The target, a Tudor domain-containing protein from Bacillales, poses a problem of mixed chemistry. Along one of its strands, Asn17 and Asn18 run into the hydrophobic Val19, Tyr20 and Phe21 and then the acidic Asp22, while nearby loops carry Ile35, Lys36 and Asp40. A binder has to cover the greasy side chains without leaving polar groups stranded.

Target sequence: MRTVFLHLHDSGQANWNNVYFDFERIPVVGEYVGIKSDGDWYKVEMVVHTPFSKGMCAEVYAVKVDSQKEVKKKLDTAKSGVSFQ

Starting nanobody: QVKLEESGGGLVQAGGSLRLSCAASGRTSSIYQMGWFRQTPGKERELVAAIRWSDGTTHYADSVKGRFTISRDNAKSTVYLQMNSLKPEDTAVYYCAAFDLDDQKQYWGPGTQVTVSS

A model of the two together, with the target as the first chain:
Amino acid sequence: MRTVFLHLHDSGQANWNNVYFDFERIPVVGEYVGIKSDGDWYKVEMVVHTPFSKGMCAEVYAVKVDSQKEVKKKLDTAKSGVSFQ
Amino acid sequence: QVKLEESGGGLVQAGGSLRLSCAASGRTSSIYQMGWFRQTPGKERELVAAIRWSDGTTHYADSVKGRFTISRDNAKSTVYLQMNSLKPEDTAVYYCAAFDLDDQKQYWGPGTQVTVSS
């Protein structure tokens, strides 16, 4: 039921990969999609819900990112913010 | 690396049928999905049909549902597109595509022309 048509690309490139994947839920803008355990991450840029389509529920556009840099960004933001006890 | 070779394109009258074939060769062990896209001049390449290699789950563009059927022969690493009830608007270059999960990359064939005359 939660079949998504992924549009994956490198930043600034017209080299789209267009492929169907099943998710437990539709990815949200700003989340990361990984399609294999040791593979690249793709940051979701846009989600188009497709309730009229049979066999899928959304199209998701995502750009390849460096996962190490993305994790570092999140950790740096958390250290500058609020501690929760 | 995956290499793709299409066959079966050509000229056909409206209402007619064609069957496209695409054979995959090279390293095919991690192909996740194969399918067909089409392109007319001045337009972006659009999905026509796709098949998941592991379980045969199929997907179709709305414009071809009920007229086109994608199928596979796992033993030959080959995908087929049966195109029935062809319309002039189906005229395009049809490209075979394979998504390799290990490479996280889509591979393309050179394309085959389908022309539907009125």
């Amino acid at each position: 039921m939660r079949t998504v048509f992924l549009h994956l690309h490198d930043s600034g490139q017209a080299n789209w990969n267009n492929v169907y994947f099943d998710f437990e839920r539709i990815p949200v803008v700003g989340e990361y999609v990984g399609i294999k355990s040791d593979g690249d991450w793709y940051k979701v840029e846009m989600v188009v819900h497709t309730p009229f389509s049979k066999g899928m529920c959304a199209e998701v556009y995502a750009v390849k990112v460096d996962s190490q840099k993305e994790v570092k960004k999140k950790l740096d933001t958390a250290k500058s913010g609020v501690s929760f006890q | 690396q995956v290499k793709l070779e299409e066959s079966g394109g050509g000229l056909v009258q409206a209402g007619g049928s064609l069957r496209l074939s695409c054979a995959a060769s090279g390293r095919t062990s991690s192909i996740y999905q194969m399918g067909w896209f089409r392109q007319t001049p001045g337009k972006e390449r659009e999905l026509v049909a796709a098949i998941r290699w592991s379980d045969g789950t199929t997907h179709y563009a709305d414009s071809v549902k009920g007229r086109f059927t994608i199928s596979r022969d796992n033993a030959k690493s080959t995908v087929y597109l049966q195109m029935n009830s062809l319309k002039p608007e189906d005229t395009a270059v049809y490209y075979c595509a394979a998504f390799d999960l290990d490479d996280q990359k889509q591979y393309w064939g050179p394309g085959t022309q389908v022309t539907v005359s009125s």

Residues are numbered sequentially along each chain, not by an antibody scheme. All structures, and the verdicts on binding drawn from them, are computed rather than measured. Each variant changes the binder and is compared with the parent, the best design so far. Its changes are kept only if it ranks higher.

## Variant 1

What happens with glutamate in place of Gln104 and histidine in place of Lys105, both in CDR3?

Prediction: The variant ranks higher and becomes the parent. Like the glutamine, Glu104 packs against target Ile35 and Lys36 and hydrogen-bonds to the Asp40 backbone. It loses contact with target Gly39 but adds a hydrogen bond to Tyr42 and, through its own backbone, one to Asn17. These gains may outweigh having its charge close to target Asp40. Position 105 only grazes the target before and after.

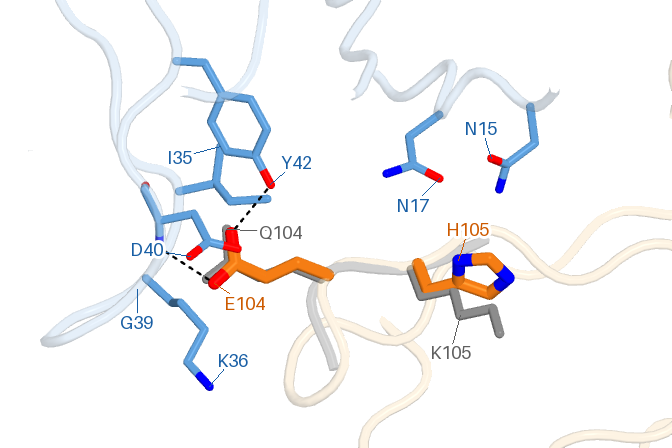
Glu104 and His105 near target Asn17, Ile35, Lys36, Asp40 and Tyr42, with old side chains gray, new ones orange and target residues blue. Only one of the repeated predictions is pictured each time, with dashes for its possible hydrogen bonds; only those that persist from model to model count as bonds in the text.

## Variant 2

How does the binder fare with aspartate in place of Ser54 in CDR2, lysine in place of His105 and glutamate in place of Gln106 in CDR3?

Prediction: Predicted affinity is higher, and this becomes the parent. Glu106 keeps the glutamine's backbone-level hydrogen bonds with target Asn17 and Asn18 and adds one to the Asn18 side chain, whose amide suits a carboxylate. Binder Gln33 also gains a bond to the Asn18 backbone, though a few contacts lapse elsewhere. Positions 54 and 105 make little or no contact, so Glu106 is the likeliest contributor, without being tested alone.

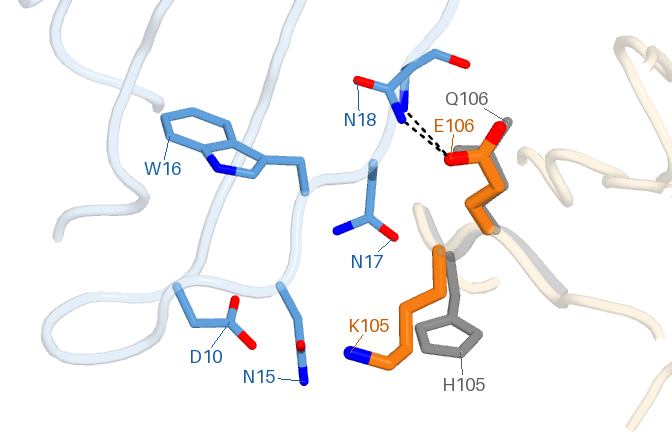
Glu106 and Lys105 near target Asp10, Asn17 and Asn18.

## Variant 3

What follows from phenylalanine in place of Gln33 in CDR1 and isoleucine in place of His59 in CDR2?

Prediction: It ranks far worse, with no reliable binding mode. In the parent, Gln33 hydrogen-bonds to the target backbone at Asn18 and Tyr20, and His59 does so at Gly55 while resting against Tyr20. Purely hydrophobic side chains cannot supply those bonds, a plausible cause.

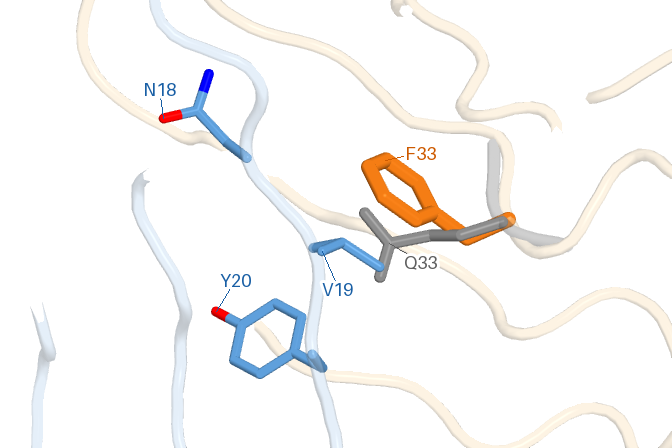
Phe33, overlaid on the parent's pose, near target Asn18, Val19 and Tyr20.

## Variant 4

What about glutamate in place of Gln33 and leucine in place of Glu104?

Prediction: Predicted affinity is much lower, and the binder's position is uncertain. Glutamate has glutamine's shape but lacks the amide NH that can donate to target backbone carbonyls. Leucine cannot reproduce the bonds from Glu104 to target Asp40 and Tyr42. Either loss could matter.

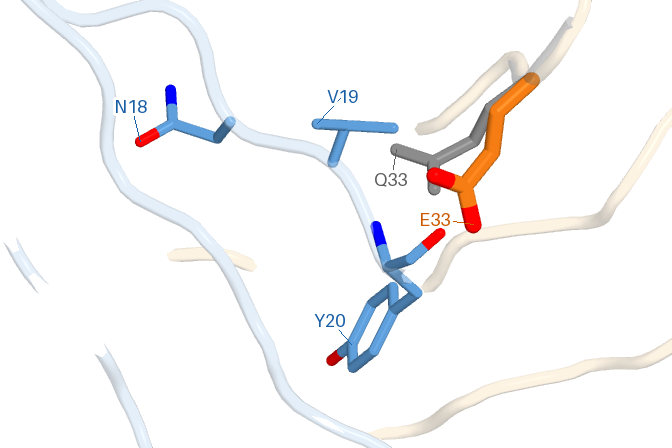
Glu33, overlaid on the parent's pose, near target Asn18, Val19 and Tyr20.

## Variant 5

What is the effect of lysine in place of Arg52 in CDR2 and glutamate in place of Leu101 in CDR3?

Prediction: The variant ranks far lower. Arg52 forms a salt bridge with target Asp22, which the shorter lysine hardly reaches despite having the same charge. Leu101 packs against target Ile35, whereas Glu101 merely brushes Lys36. An ionic and a hydrophobic contact vanish together, so their costs cannot be separated.

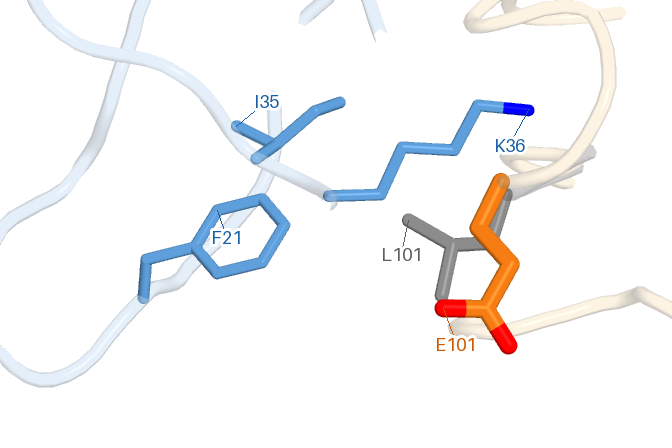
Glu101 near target Phe21, Ile35 and Lys36.

## Variant 6

Where does the design rank with tyrosine in place of Glu104 and glutamine in place of Glu106?

Prediction: It ranks much worse, and no dependable pose emerges. Glu104 sits among target Ile35, Lys36, Asp40 and Tyr42, where a rigid ring may be unable to copy its hydrogen bonds. Glutamine at 106 was compatible with the earlier parents, which points tentatively to the tyrosine.

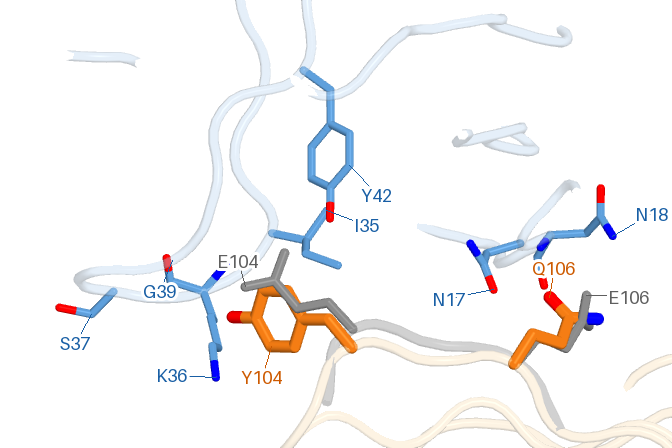
Tyr104 and Gln106, overlaid on the parent's pose, near target Asn17, Asn18, Lys36 and Tyr42.

## Variant 7

What comes of valine in place of Tyr32 in CDR1 and arginine in place of Glu104?

Prediction: Predicted affinity is far lower, without a trustworthy model of the complex. Tyr32 covers target Val19 and Phe21, a span valine is probably too small for. Arginine might seem a good partner for target Asp40, but it also brings bulk and positive charge toward Lys36.

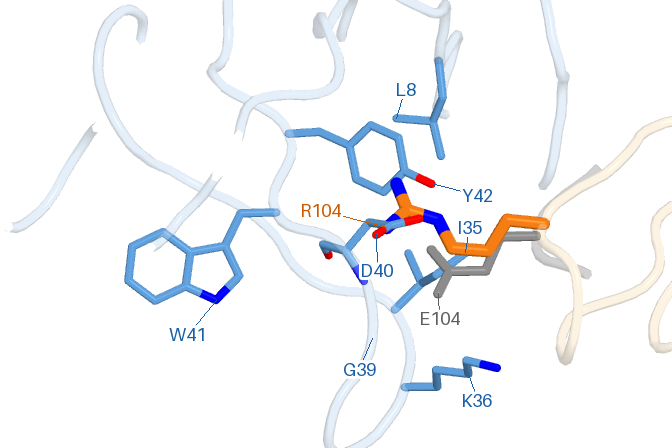
Arg104, overlaid on the parent's pose, near target Ile35, Lys36, Asp40 and Tyr42.

## Variant 8

What results from serine in place of Ala50 in CDR2, glycine in place of Leu101 and methionine in place of Glu104?

Prediction: The design ranks far lower and cannot be placed with confidence. Serine adds a hydroxyl where Ala50 meets the ring of target Tyr20, glycine removes the side chain that lies against Ile35, and methionine gives up the carboxylate near Tyr42. Any of the three could contribute.

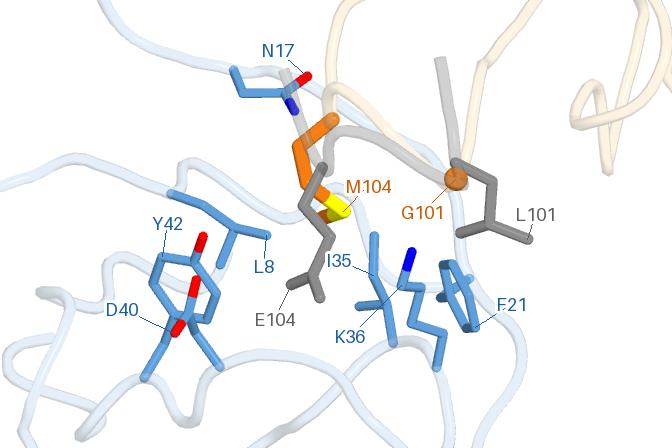
Met104 and Gly101 near target Ile35, Lys36, Asp40 and Tyr42.

## Variant 9

How do leucine in place of Glu104 and glutamine in place of Glu106 perform?

Prediction: They rank much worse. Leu104 still packs against target Ile35 and Lys36, and its backbone gains a bond to Asn17, but the hydrogen bonds to Asp40 and Tyr42 are gone. Gln106 loses the bond to the target's Asn18 side chain. Packing apparently cannot make up for these polar contacts.

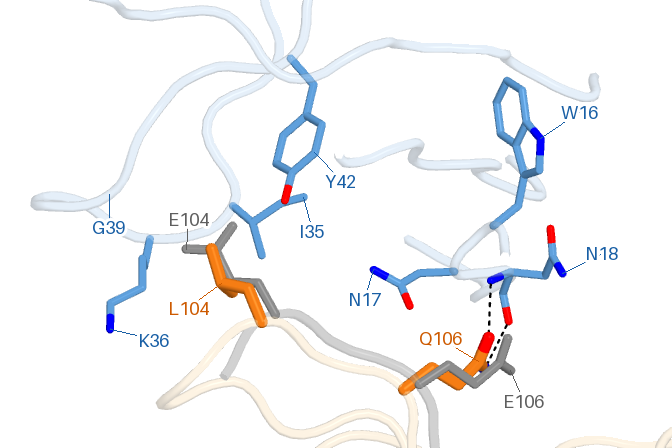
Leu104 and Gln106 near target Asn17, Asn18, Ile35, Lys36 and Tyr42.

## Variant 10

What happens with phenylalanine in place of Arg52 and glutamine in place of Glu106?

Prediction: Predicted affinity is much lower. Phe52 settles against target Tyr20, but the salt bridge to Asp22 disappears, and Gln106 again lacks the extra bond to Asn18. New hydrophobic contact seems a poor exchange for these interactions.

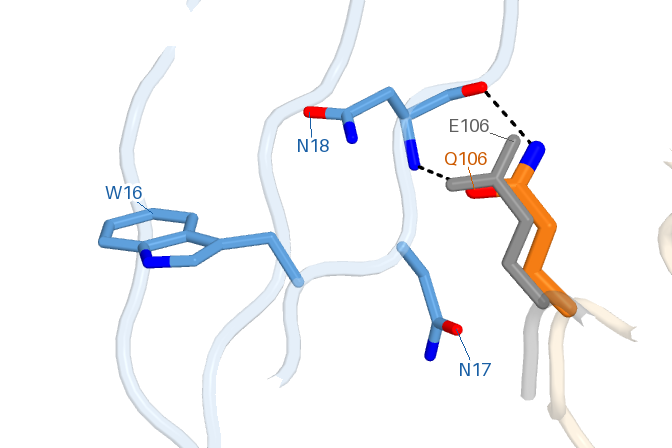
Gln106 near target Trp16, Asn17 and Asn18.

## Variant 11

What about serine in place of His59 and lysine in place of Glu104?

Prediction: This pair ranks far lower, leaving the pose unresolved. Serine is probably too short to both cover target Tyr20 and reach the Gly55 backbone as His59 does. Lysine, like arginine, reverses the charge at 104 beside target Lys36 and cannot accept hydrogen bonds as glutamate can.

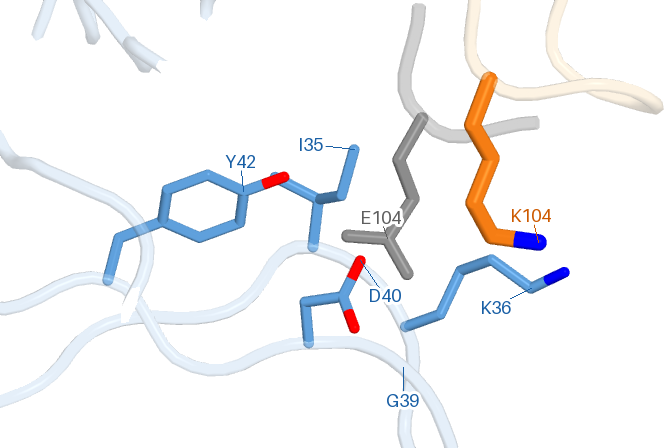
Lys104 near target Ile35, Lys36, Asp40 and Tyr42.

## Variant 12

How does the binder respond to tryptophan in place of Tyr32 and serine in place of Leu101?

Prediction: It ranks far worse, with no convincing docked structure. Tryptophan stays aromatic but may be too large for the spot Tyr32 fills over target Val19 and Phe21. Small, polar serine offers target Ile35 little of leucine's hydrophobic surface.

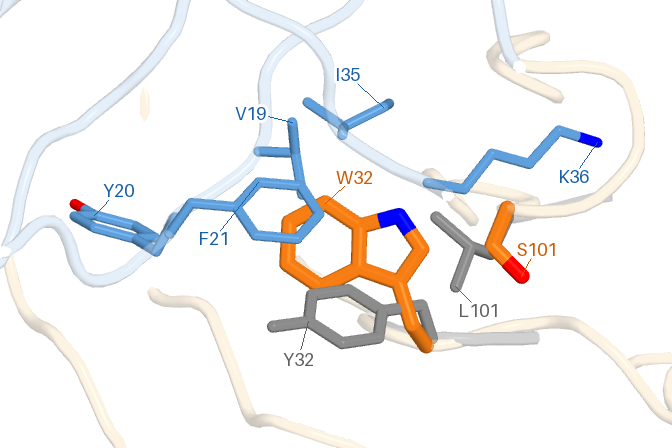
Trp32 and Ser101, overlaid on the parent's pose, near target Val19, Phe21 and Ile35.

## Variant 13

What follows from alanine in place of Phe99 and phenylalanine in place of Leu101, both in CDR3?

Prediction: Predicted affinity is far lower, and the binding mode is in doubt. Phe99 lies against target Asn17, Val19 and Ile35, while Leu101 touches Ile35. Alanine would leave a gap there, which a ring two positions along presumably cannot fill.

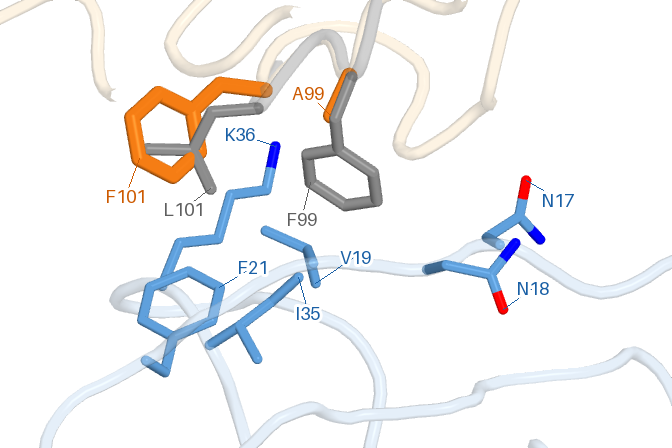
Ala99 and Phe101, overlaid on the parent's pose, near target Asn17, Val19 and Ile35.

## Variant 14

What is the effect of tyrosine in place of Phe99 and glutamine in place of Glu106?

Prediction: The variant ranks lower. Tyr99 keeps target Asn17 and Val19 but trades Ile35 for Phe21, and Gln106 gives up the side-chain bond to Asn18. Because this variant also carries Gln106 yet falls less, the large drops in variants 6, 9 and 10 probably owe much to their changes at 104 or 52.

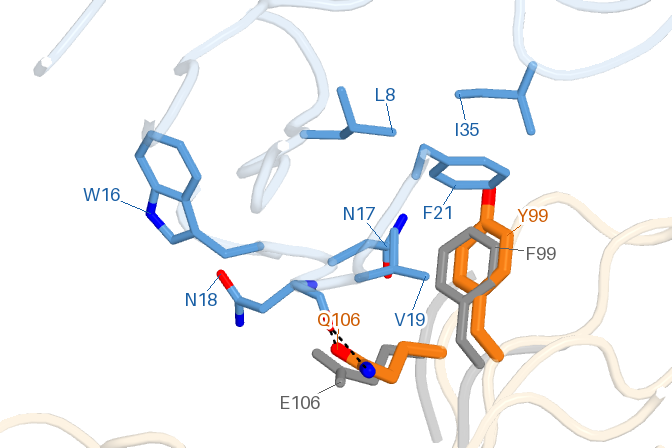
Tyr99 and Gln106 near target Asn17, Asn18, Val19, Phe21 and Ile35.

## Variant 15

What comes of lysine in place of Gln33 and isoleucine in place of Phe99?

Prediction: It ranks much lower, and no firm pose is found. Lysine is unlikely to match the two bonds Gln33 makes to the target backbone, and it puts a charge beside Val19. Isoleucine is hydrophobic but lacks the broad face that Phe99 lays across target Asn17, Val19 and Ile35.

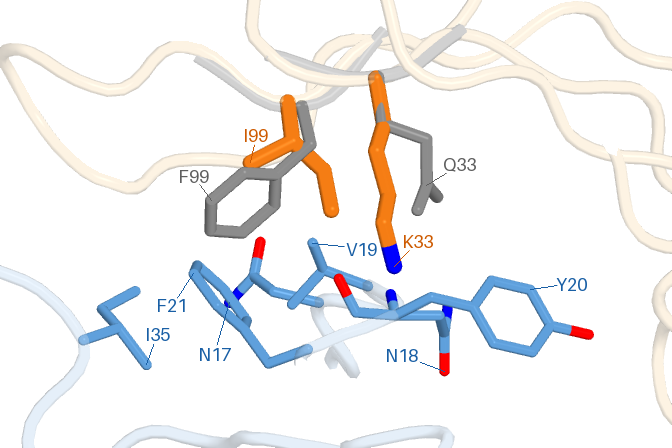
Lys33 and Ile99, overlaid on the parent's pose, near target Asn18, Val19, Tyr20 and Ile35.

## Variant 16

How do glutamate in place of Leu101 and isoleucine in place of Glu106 fare?

Prediction: They rank far worse, with the binder's placement unclear. A charge replaces the hydrophobic partner of target Ile35, and a hydrocarbon replaces the hydrogen-bonding partner of Asn18. Both look chemically mismatched.

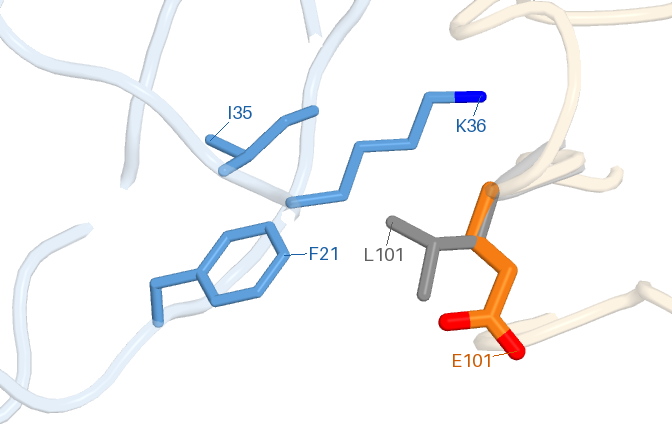
Glu101, overlaid on the parent's pose, near target Phe21, Ile35 and Lys36.

## Variant 17

What happens with tyrosine in place of both Phe99 and Leu101?

Prediction: Predicted affinity is lower. Tyr101 retains target Ile35 and adds Lys36, but Tyr99 again loses Ile35, and binder Glu104 stops packing against Ile35 and Asp40. The added bulk may disturb how CDR3 fits around the target's isoleucine.

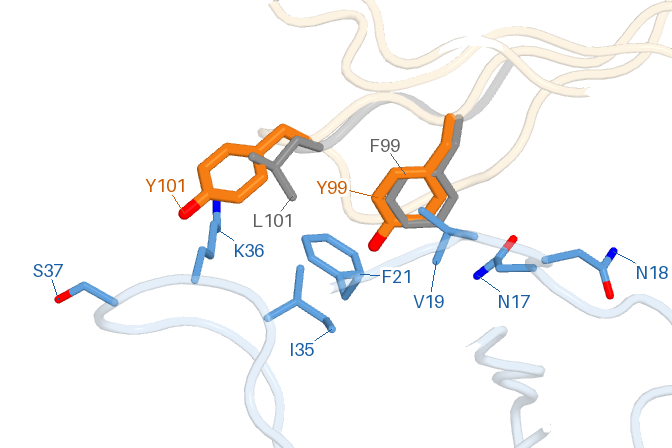
Tyr99 and Tyr101 near target Asn17, Val19, Ile35 and Lys36.

## Variant 18

What results from histidine in place of Phe99 and tryptophan in place of Asp102 in CDR3?

Prediction: The variant ranks far lower and has no reliable pose. Histidine is a smaller, more polar ring to set against target Val19 and Ile35. Asp102 bonds to target Lys36 through its own backbone, so the contacts do not show what tryptophan costs.

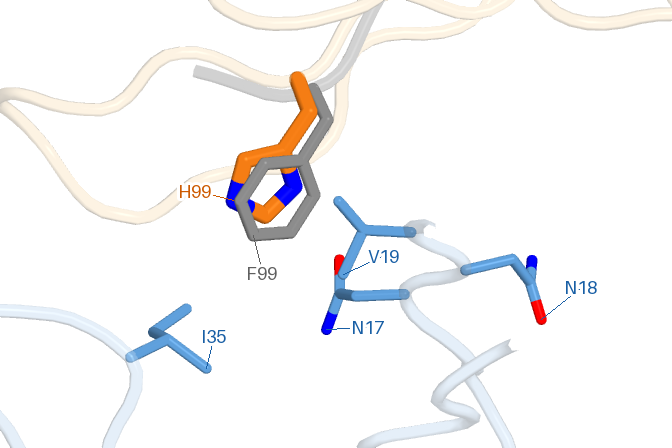
His99, overlaid on the parent's pose, near target Asn17, Val19 and Ile35.

## What this target wants

The best design is variant 2, which ranks far higher than the start and has a confidently predicted interface. It carries Asp54, Glu104 and Glu106, with the original Lys105 restored.

Final sequence: QVKLEESGGGLVQAGGSLRLSCAASGRTSSIYQMGWFRQTPGKERELVAAIRWDDGTTHYADSVKGRFTISRDNAKSTVYLQMNSLKPEDTAVYYCAAFDLDDEKEYWGPGTQVTVSS

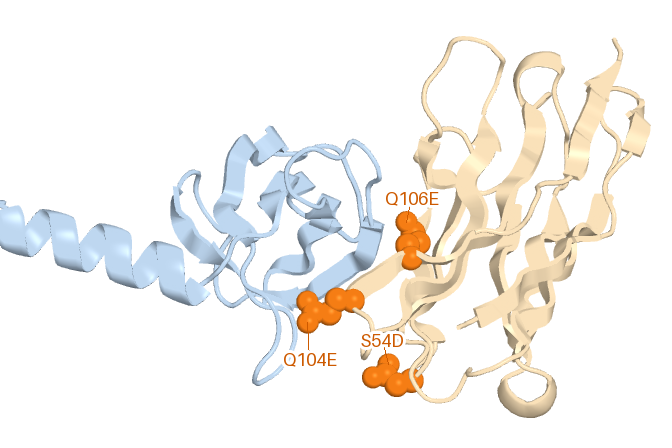
The final complex, with the target pale blue, the binder pale orange and side chains that differ from the start as orange spheres.

The predictions favor a close hydrophobic fit combined with specific polar contacts, although every variant mixes changes, so each position's role is an inference. The binder's Tyr32 covers target Val19 and Phe21, and its Phe99 and Leu101 meet Ile35. Binder Leu47, Ala50 and His59 lie against target Tyr20.

For the polar contacts, the predictions favor glutamine at 33 and histidine at 59 to bond with the target backbone, and arginine at 52 to reach target Asp22. They favor glutamate at 104, for target Tyr42 and the Asp40 backbone, and at 106, for target Asn18. Positions 54 and 105 contribute little direct contact.

The predictions argue against swapping these polar side chains for hydrophobic ones, placing a positive charge at 104, making 101 small or charged, or altering the rings at 32 and 99. Even close relatives, such as lysine at 52 or tyrosine at 99, appear only in variants that rank lower.